Editing an antibody Fv against a PqqD family chaperone

The target is the HPr-rel-A system PqqD family peptide chaperone from a Chloroflexota bacterium.

Target sequence: MDVARDRPKGREDISEELIDQDLFLYDEGTGAVHQLNSGAAMVWLLCDGAKDVAAIVEEILQSSTAEPEQVLTDVQNALQMFDELGLLANE

Starting Fv, numbered sequentially along each chain: VH: QVQLVQSGAEVKKPGASVKVSCKASGYSFTSSQINWVRQATGQGLEWMGGMIIFLSFPGYAQKFQGRVTMTTNTAISTAYMELSSLRSEDTAVYYCVRQPLALRNRRKRNREEPWGQGTLVTVSS VL: QSVLTQPPSASGTPGQRVTISCSGSSSNIGAYAVSWYQQLPGTAPKLLIYSNNKRPSGVPDRFSGSKSGTSASLAIGGLQSEDEADYYCAAKDRSLAVYNVFGGGTRLTVL

The two are predicted to dock like this:
Amino acid sequence: MDVARDRPKGREDISEELIDQDLFLYDEGTGAVHQLNSGAAMVWLLCDGAKDVAAIVEEILQSSTAEPEQVLTDVQNALQMFDELGLLANE
Amino acid sequence: QVQLVQSGAEVKKPGASVKVSCKASGYSFTSSQINWVRQATGQGLEWMGGMIIFLSFPGYAQKFQGRVTMTTNTAISTAYMELSSLRSEDTAVYYCVRQPLALRNRRKRNREEPWGQGTLVTVSS
Amino acid sequence: QSVLTQPPSASGTPGQRVTISCSGSSSNIGAYAVSWYQQLPGTAPKLLIYSNNKRPSGVPDRFSGSKSGTSASLAIGGLQSEDEADYYCAAKDRSLAVYNVFGGGTRLTVL
């Protein structure tokens, strides 16, 4: 699976549910449940297939006091996690 | 029944600020986003910004960056939009709009997107 | 100047099919789903079409949407007098910090 996707997109067949303040992803095919903290949830919601990594980072920076390099690192780590969990759509 | 009820009309002088409230009922407030849209008399719709509620994550249109602040009080299911340094061209009806999170869910229910009734803000000297 | 371009007006007679165009760019309609809003006189807008071609509950099936490339179209079949309203297209735009851009609106008159 290509970790460095041009415009990452979450799989459309993943169910999403907000419980308390955490976003839960459910993969019906595997039965897996993934709990995302608010940072990972933000990246997930921005994985719409139309934004590259730079655009995702820029969007987060509009509402964050974190340093740009830290936001980039966090975004890249979240995307790698999504890819390893099989949550991103191919192409 | 899903409803968004906004605060009443306001008259302001140039340079002042206005804060419009939008109280939600009939749905989970935190599992959505609230957008703010304005419409000057006889004009089209203009998106001002929005907030993903559970993340406290606002996004503002560039035209309003620096003059607009969007906040919430989740305990009373209320969203707020504050616009500062008002000018006569800010005279408009201001709407809040609820949108479900842009989620990818094959079991997703019918999309509901209620609009508030609108709040007329008049800026005149 | 609206980011999305719509004709300023359209008209038809009862029973006719009318289409309203919406032209954008690769940064908006070309990349994101299109929504359509109906605004009856003196009222708040309401969602008419989402995800290019889907209707919310309560919207009659004579309303349909489509998208091709950087353009979208709203079609109203079996035109009725209560369809007289302003219609707006909308989409996200990736070249702007904003999540939504609107068309300038089309005033539909039912003759």

All structures here are computed, and every change in binding is a model's prediction rather than a measurement.

1. Q: Light Y32, in CDR-L1, rests against target D48 and A50 and hydrogen-bonds to K51. What does light Y32W do?

A: The variant is predicted to bind worse, and the starting design remains the incumbent. The model cannot place it with confidence, so its contacts are unknown. Tryptophan is bulkier and lacks tyrosine's hydroxyl, which may suit this charged loop poorly.

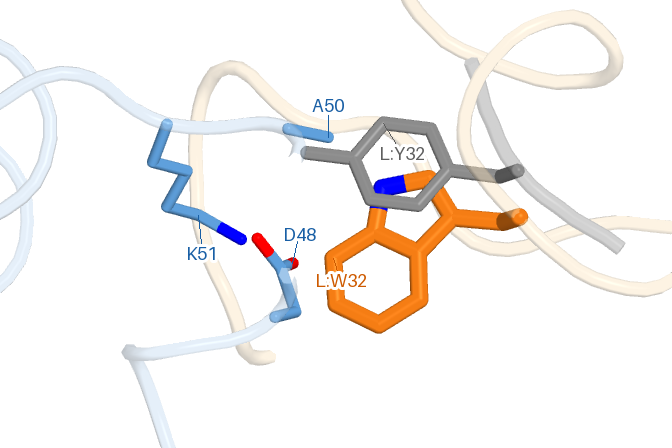
Light Y32W overlaid on the earlier pose near target D48, A50 and K51, with the old side chain gray, the new one orange and target residues blue. The close-ups each come from a single predicted structure, whose polar contacts are dashed; the text goes by what most predictions agree on, which may be fewer bonds.

2. Q: Heavy F54, in CDR-H2, lies against target L18, A41 and L45. How does heavy F54V fare?

A: Predicted binding is worse, and the edit is dropped. No reliable pose emerges. Valine is still hydrophobic, but is probably too short to span a patch running from the strand at L18 to the helix at A41 and L45.

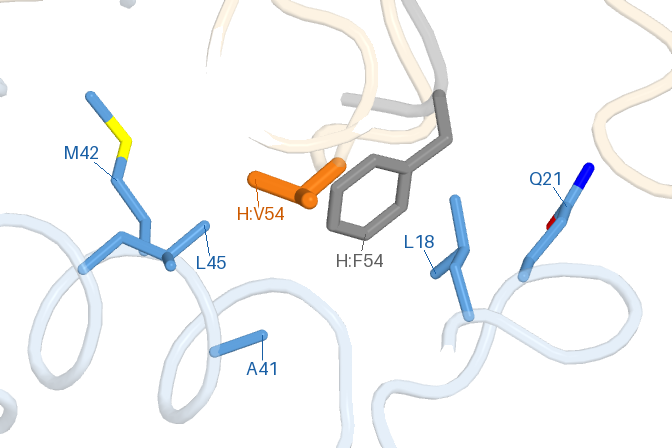
Heavy F54V with target L18, Q21, A41, M42 and L45.

3. Q: Heavy S31, in CDR-H1, also touches target L18. What follows from heavy S31P?

A: This variant is predicted to bind worse, so serine stays. Its placement is uncertain too. Proline restricts the backbone and removes an amide hydrogen, which might disturb the loop.

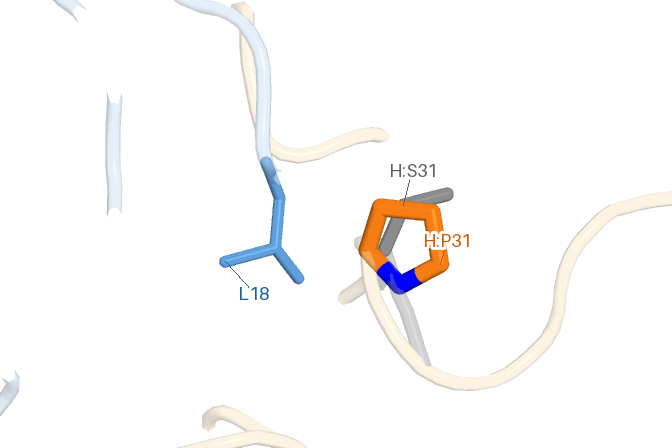
Heavy S31P beside target L18.

4. Q: Light R94, in CDR-L3, sits close to another positive charge, target R7. What happens with light R94G?

A: It is predicted to bind better and becomes the incumbent. The G94 backbone hydrogen-bonds to target K51. Elsewhere, heavy R104 trades target W44 for the R11 backbone, heavy R107 forms a salt bridge with target E17, light L96 meets target E59, and heavy S31 eases off target L18. Relief of charge repulsion is a likely reason, though glycine's flexibility may also help.

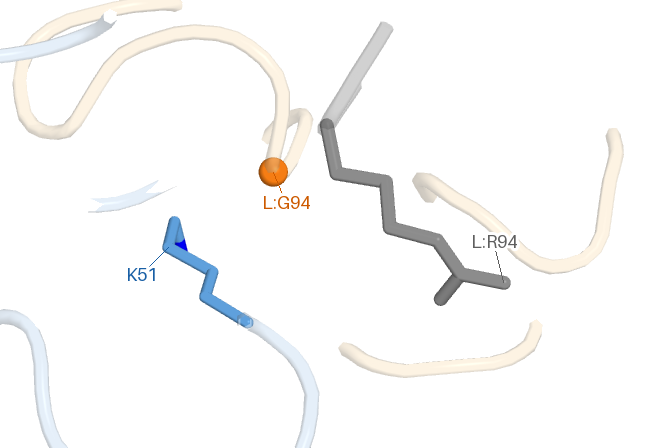
Light R94G near target K51, with the old binder overlaid on the new pose.

5. Q: In CDR-H3, heavy R104 bonds to the backbone of target G10 and R11 and makes a salt bridge with E16, while heavy R106 pairs with target E28. Light Y32 now hydrogen-bonds to target D48. What do heavy R104Y, heavy R106E and light Y32R do together?

A: The variant is predicted to bind far worse, and all three edits are discarded. There is no trustworthy pose to inspect. Removing arginines from an acidic surface, and placing a glutamate near target E28, plausibly costs attraction, but no single edit can be blamed.

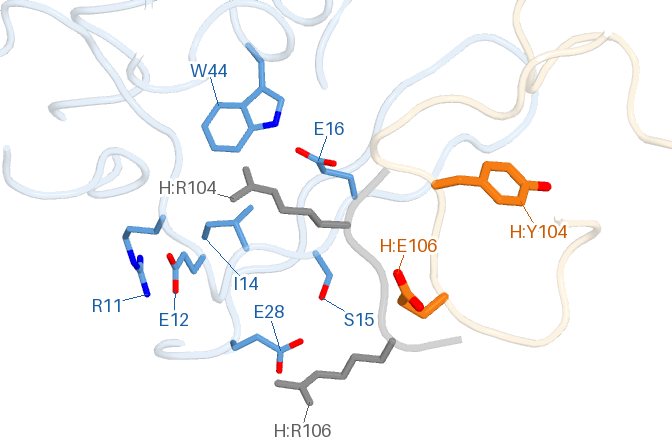
Heavy R104Y and R106E overlaid on the earlier pose, with target residues including R11, E16, E28 and W44.

6. Q: Light A97, in CDR-L3, hydrogen-bonds to target E59 through its backbone. What comes of light A97M?

A: Predicted binding is better, and the edit is carried forward. M97 keeps the backbone bond and reaches target L45 and L46. Its long, flexible side chain probably covers hydrophobic helix surface that alanine cannot reach.

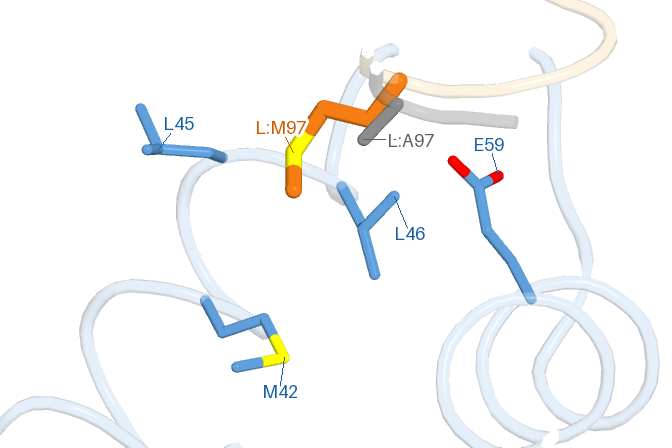
Light A97M with target M42, L45, L46 and E59.

7. Q: Heavy A102, in CDR-H3, only grazes target E16. What is the effect of heavy A102P?

A: The variant is predicted to bind worse and is set aside. Proline grazes E16 just as alanine does, so the contacts do not explain the loss.

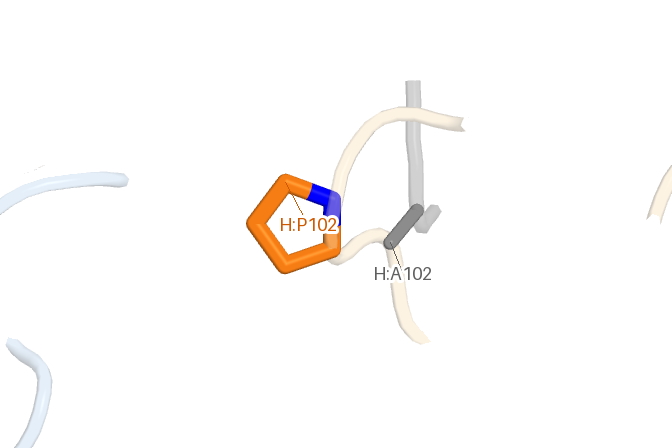
Heavy A102P, with no target residue near enough to be drawn.

8. Q: Next along the loop, heavy L103 sits against target E16 and L23. How does heavy L103F compare?

A: It is predicted to bind worse, leaving leucine in place. Phenylalanine touches the same residues, and heavy R104 regains target W44. Nothing in these contacts accounts for the result, though the rigid ring may fit less comfortably.

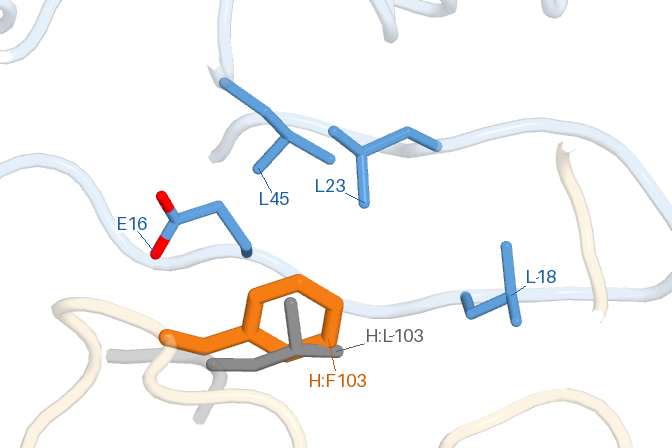
Heavy L103F with target E16, L18, L23 and L45.

9. Q: Heavy F57, in CDR-H2, lies across target M42, E59 and S63. What does heavy F57L do?

A: Predicted binding is worse, and the incumbent stands. Leucine holds on to S63 but loses M42 and E59. The broad aromatic ring appears necessary to bridge these helical positions.

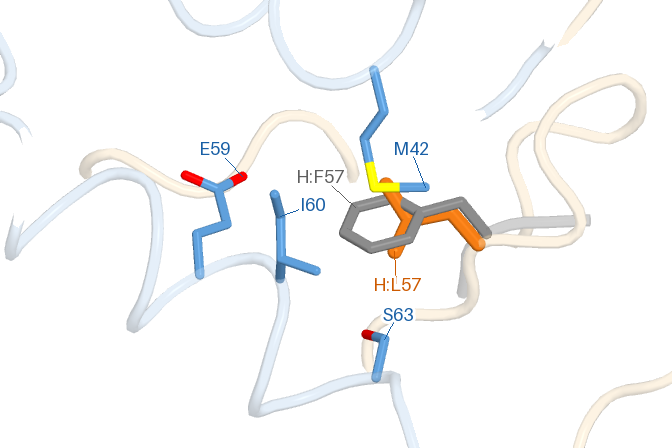
Heavy F57L with target M42, E59, I60 and S63.

10. Q: Heavy P58, in CDR-H2, touches target S63 and hydrogen-bonds to it through the backbone. What about heavy P58Y?

A: This variant is predicted to bind better and takes over as the incumbent. Tyrosine still lies against S63, although the backbone bond is absent from this pose. With no added partner, the gain is hard to explain; a larger contact surface or a freer backbone may contribute.

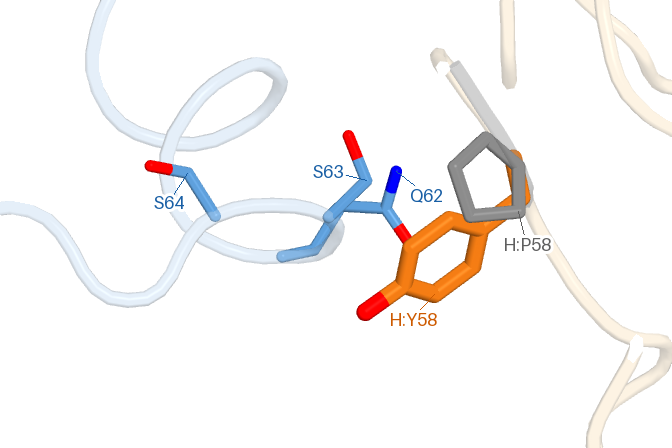
Heavy P58Y with target Q62, S63 and S64.

11. Q: Heavy G59, also in CDR-H2, has no lasting contact with the target. What happens with heavy G59Q?

A: It is predicted to bind far worse, so glycine is retained. Glutamine hydrogen-bonds to target Q62, and heavy R104 gains bonds to the backbone of target W44 and C47. However, R104 loses target E12 and a backbone pairing with E16, while heavy L103 leaves target L23. A side chain here may shift the whole binder at a cost the new bonds cannot repay.

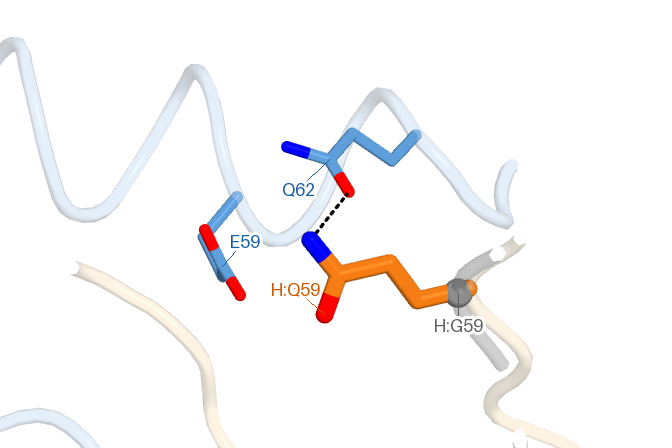
Heavy G59Q with target E59 and Q62.

12. Q: Heavy S56 in CDR-H2 brushes target S63. In CDR-H3, heavy A102 brushes target E16, and heavy N105 lightly meets E16 and E17. What do heavy S56E, A102P and N105R do in combination?

A: Together they are predicted to bind better, and all three enter the incumbent. Heavy E56 and P102 only skim target S63 and L45, respectively. Heavy R105 lies along target D13, I14 and S15 and pairs its backbone with E16, as heavy R107 now does, while heavy R104 gives up that pairing. R107 also meets target Y26, and R104 bonds to the target C47 backbone. Arginine plausibly suits this acidic stretch, but its share is not isolated. A102P is unfavorable alone in variant 7, so it may be tolerated here or depend on its neighbors.

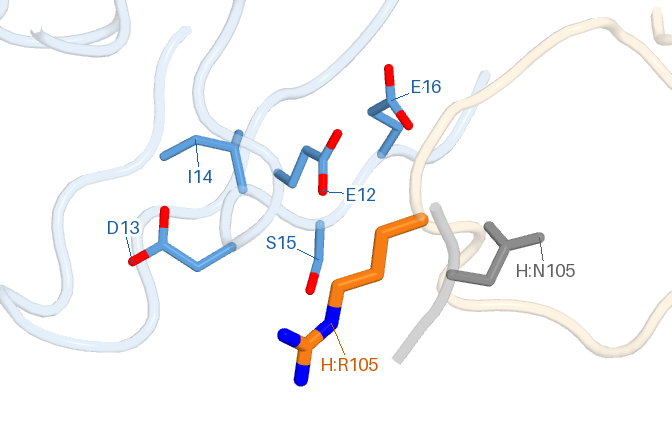
Heavy N105R along target E12 through E16, with the old binder overlaid on the new pose.

13. Q: Heavy G59 now just reaches target Q62. How does heavy G59F fare?

A: Predicted binding is far worse, and the edit is rejected. The ring hardly engages Q62. Despite some gains, including a salt bridge from heavy R105 to target E28, heavy Y58 loses a backbone bond to target Q62 and heavy R107 loses its pairing with target E16. Since polar and aromatic replacements both fare badly, the position probably needs glycine's small size or backbone freedom.

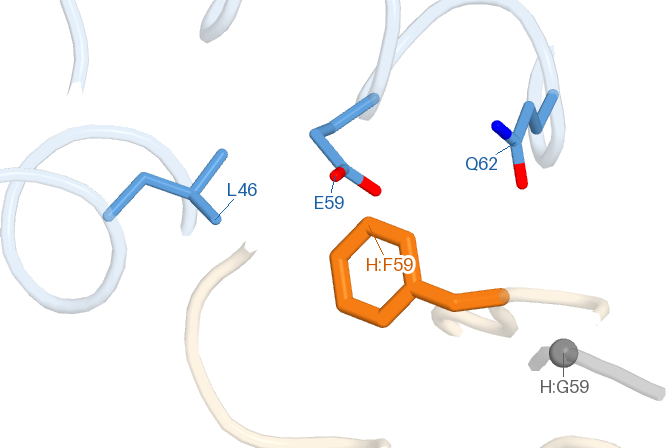
Heavy G59F with target L46, E59 and Q62.

14. Q: Heavy R104 rests on target W44, hydrogen-bonds to the backbone of W44 and C47, and uses its own backbone to bind target E16. What follows from heavy R104H?

A: The variant is predicted to bind far worse, and arginine stays. Histidine makes backbone bonds with E16 but misses W44 and C47, and heavy R105 and R107 lose their backbone pairing with E16. Shorter and mostly neutral, it probably cannot replace arginine's reach and hydrogen-bond donors.

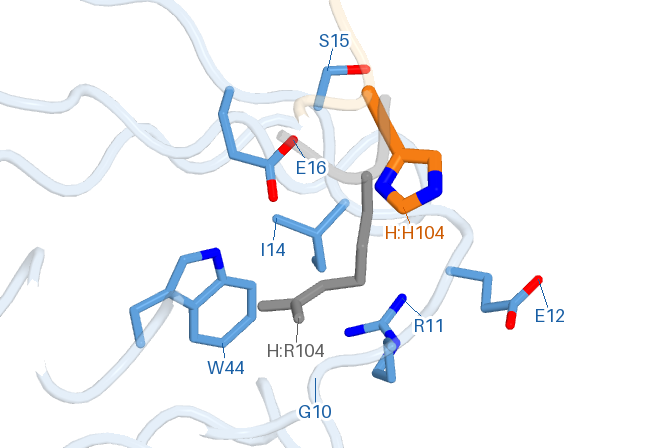
Heavy R104H with target residues including G10, R11, E16 and W44.

15. Q: Heavy S31 now makes only slight contact with target L18. What does heavy S31R do?

A: It is predicted to bind worse and is not kept. Arginine lies against L18 and hydrogen-bonds to its backbone. Among other shifts, heavy Y58 loses its bond to target Q62, heavy R104 its bond to target C47, and heavy R105 its contact with target D13. The local gain may come at the expense of the other loops.

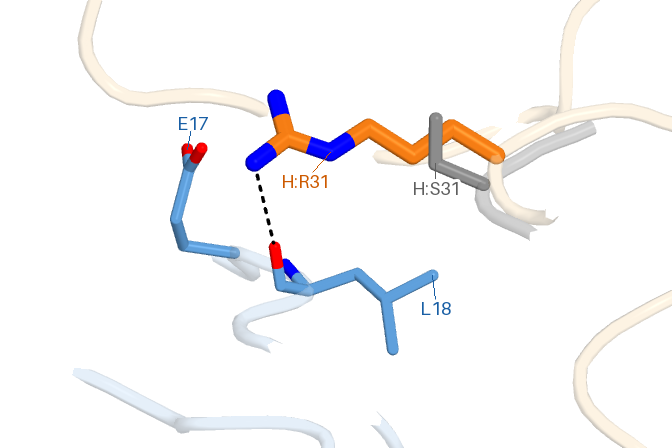
Heavy S31R with target E17 and L18.

16. Q: Heavy Y58 leans on target S63 and makes backbone hydrogen bonds to Q62 and S63. What is the effect of heavy Y58N?

A: Predicted binding is worse, so the incumbent is unchanged. Asparagine keeps the backbone bond to S63 but loses the packing there and the bond to Q62, while CDR-H3 contacts reshuffle. Tyrosine outperforms both proline and asparagine, which suggests that the ring itself helps.

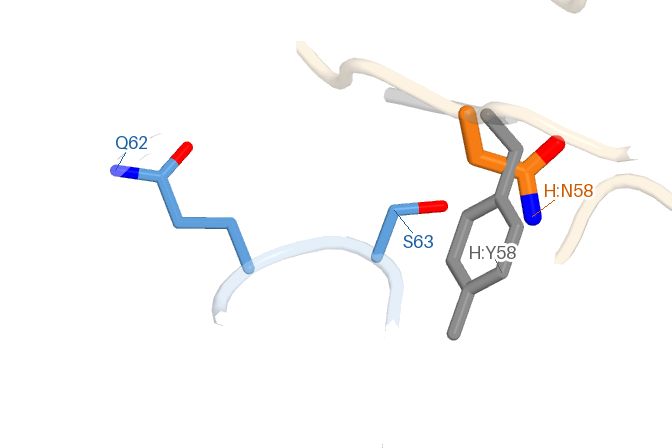
Heavy Y58N with target Q62 and S63.

The best design overall is variant 12, which is predicted to bind far better than the start and has a confidently modelled interface. It carries light R94G and A97M with heavy S56E, P58Y, A102P and N105R.

Final sequence: VH: QVQLVQSGAEVKKPGASVKVSCKASGYSFTSSQINWVRQATGQGLEWMGGMIIFLEFYGYAQKFQGRVTMTTNTAISTAYMELSSLRSEDTAVYYCVRQPLPLRRRRKRNREEPWGQGTLVTVSS VL: QSVLTQPPSASGTPGQRVTISCSGSSSNIGAYAVSWYQQLPGTAPKLLIYSNNKRPSGVPDRFSGSKSGTSASLAIGGLQSEDEADYYCAAKDGSLMVYNVFGGGTRLTVL

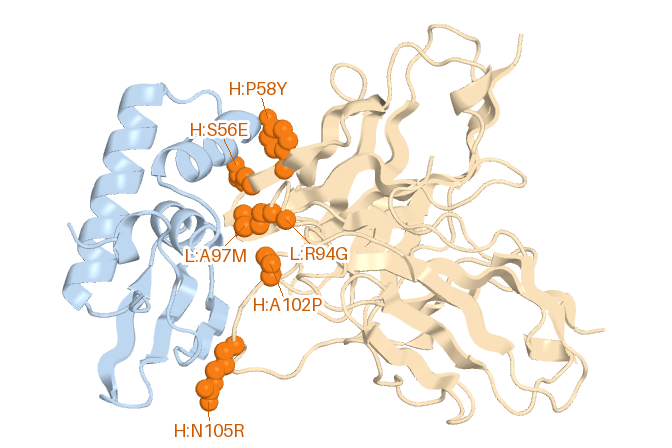
The final complex, with the target pale blue, the binder pale orange and side chains that differ from the start shown as orange spheres.

What does this target want from a binder? The predictions favor generous hydrophobic side chains over its helices and nearby L18: an aromatic at heavy 54 for target L18 and A41, another at heavy 57 for target M42, E59 and S63, tyrosine at heavy 58 beside target S63, and methionine at light 97 for target L45 and L46. Heavy L55 and L101 and light L96 complete this cover, though they are untested.

Along the target's acidic strand, the predictions favor a basic CDR-H3 that also makes backbone bonds with target E16. Heavy R104 reaches target W44 and C47, heavy R105 follows target D13 to S15, and heavy R107 and K108 form salt bridges with target E28 and E17, respectively. Leucine is preferred to phenylalanine at heavy 103.

The predictions argue against shrinking the CDR-H2 aromatics, replacing heavy R104, adding a bulky side chain at heavy G59, or keeping a positive charge at light 94 near target R7. They also favor serine over proline or arginine at heavy 31, and tyrosine over tryptophan at light 32. A new hydrogen bond can accompany a worse prediction, so each edit is best judged across the whole interface.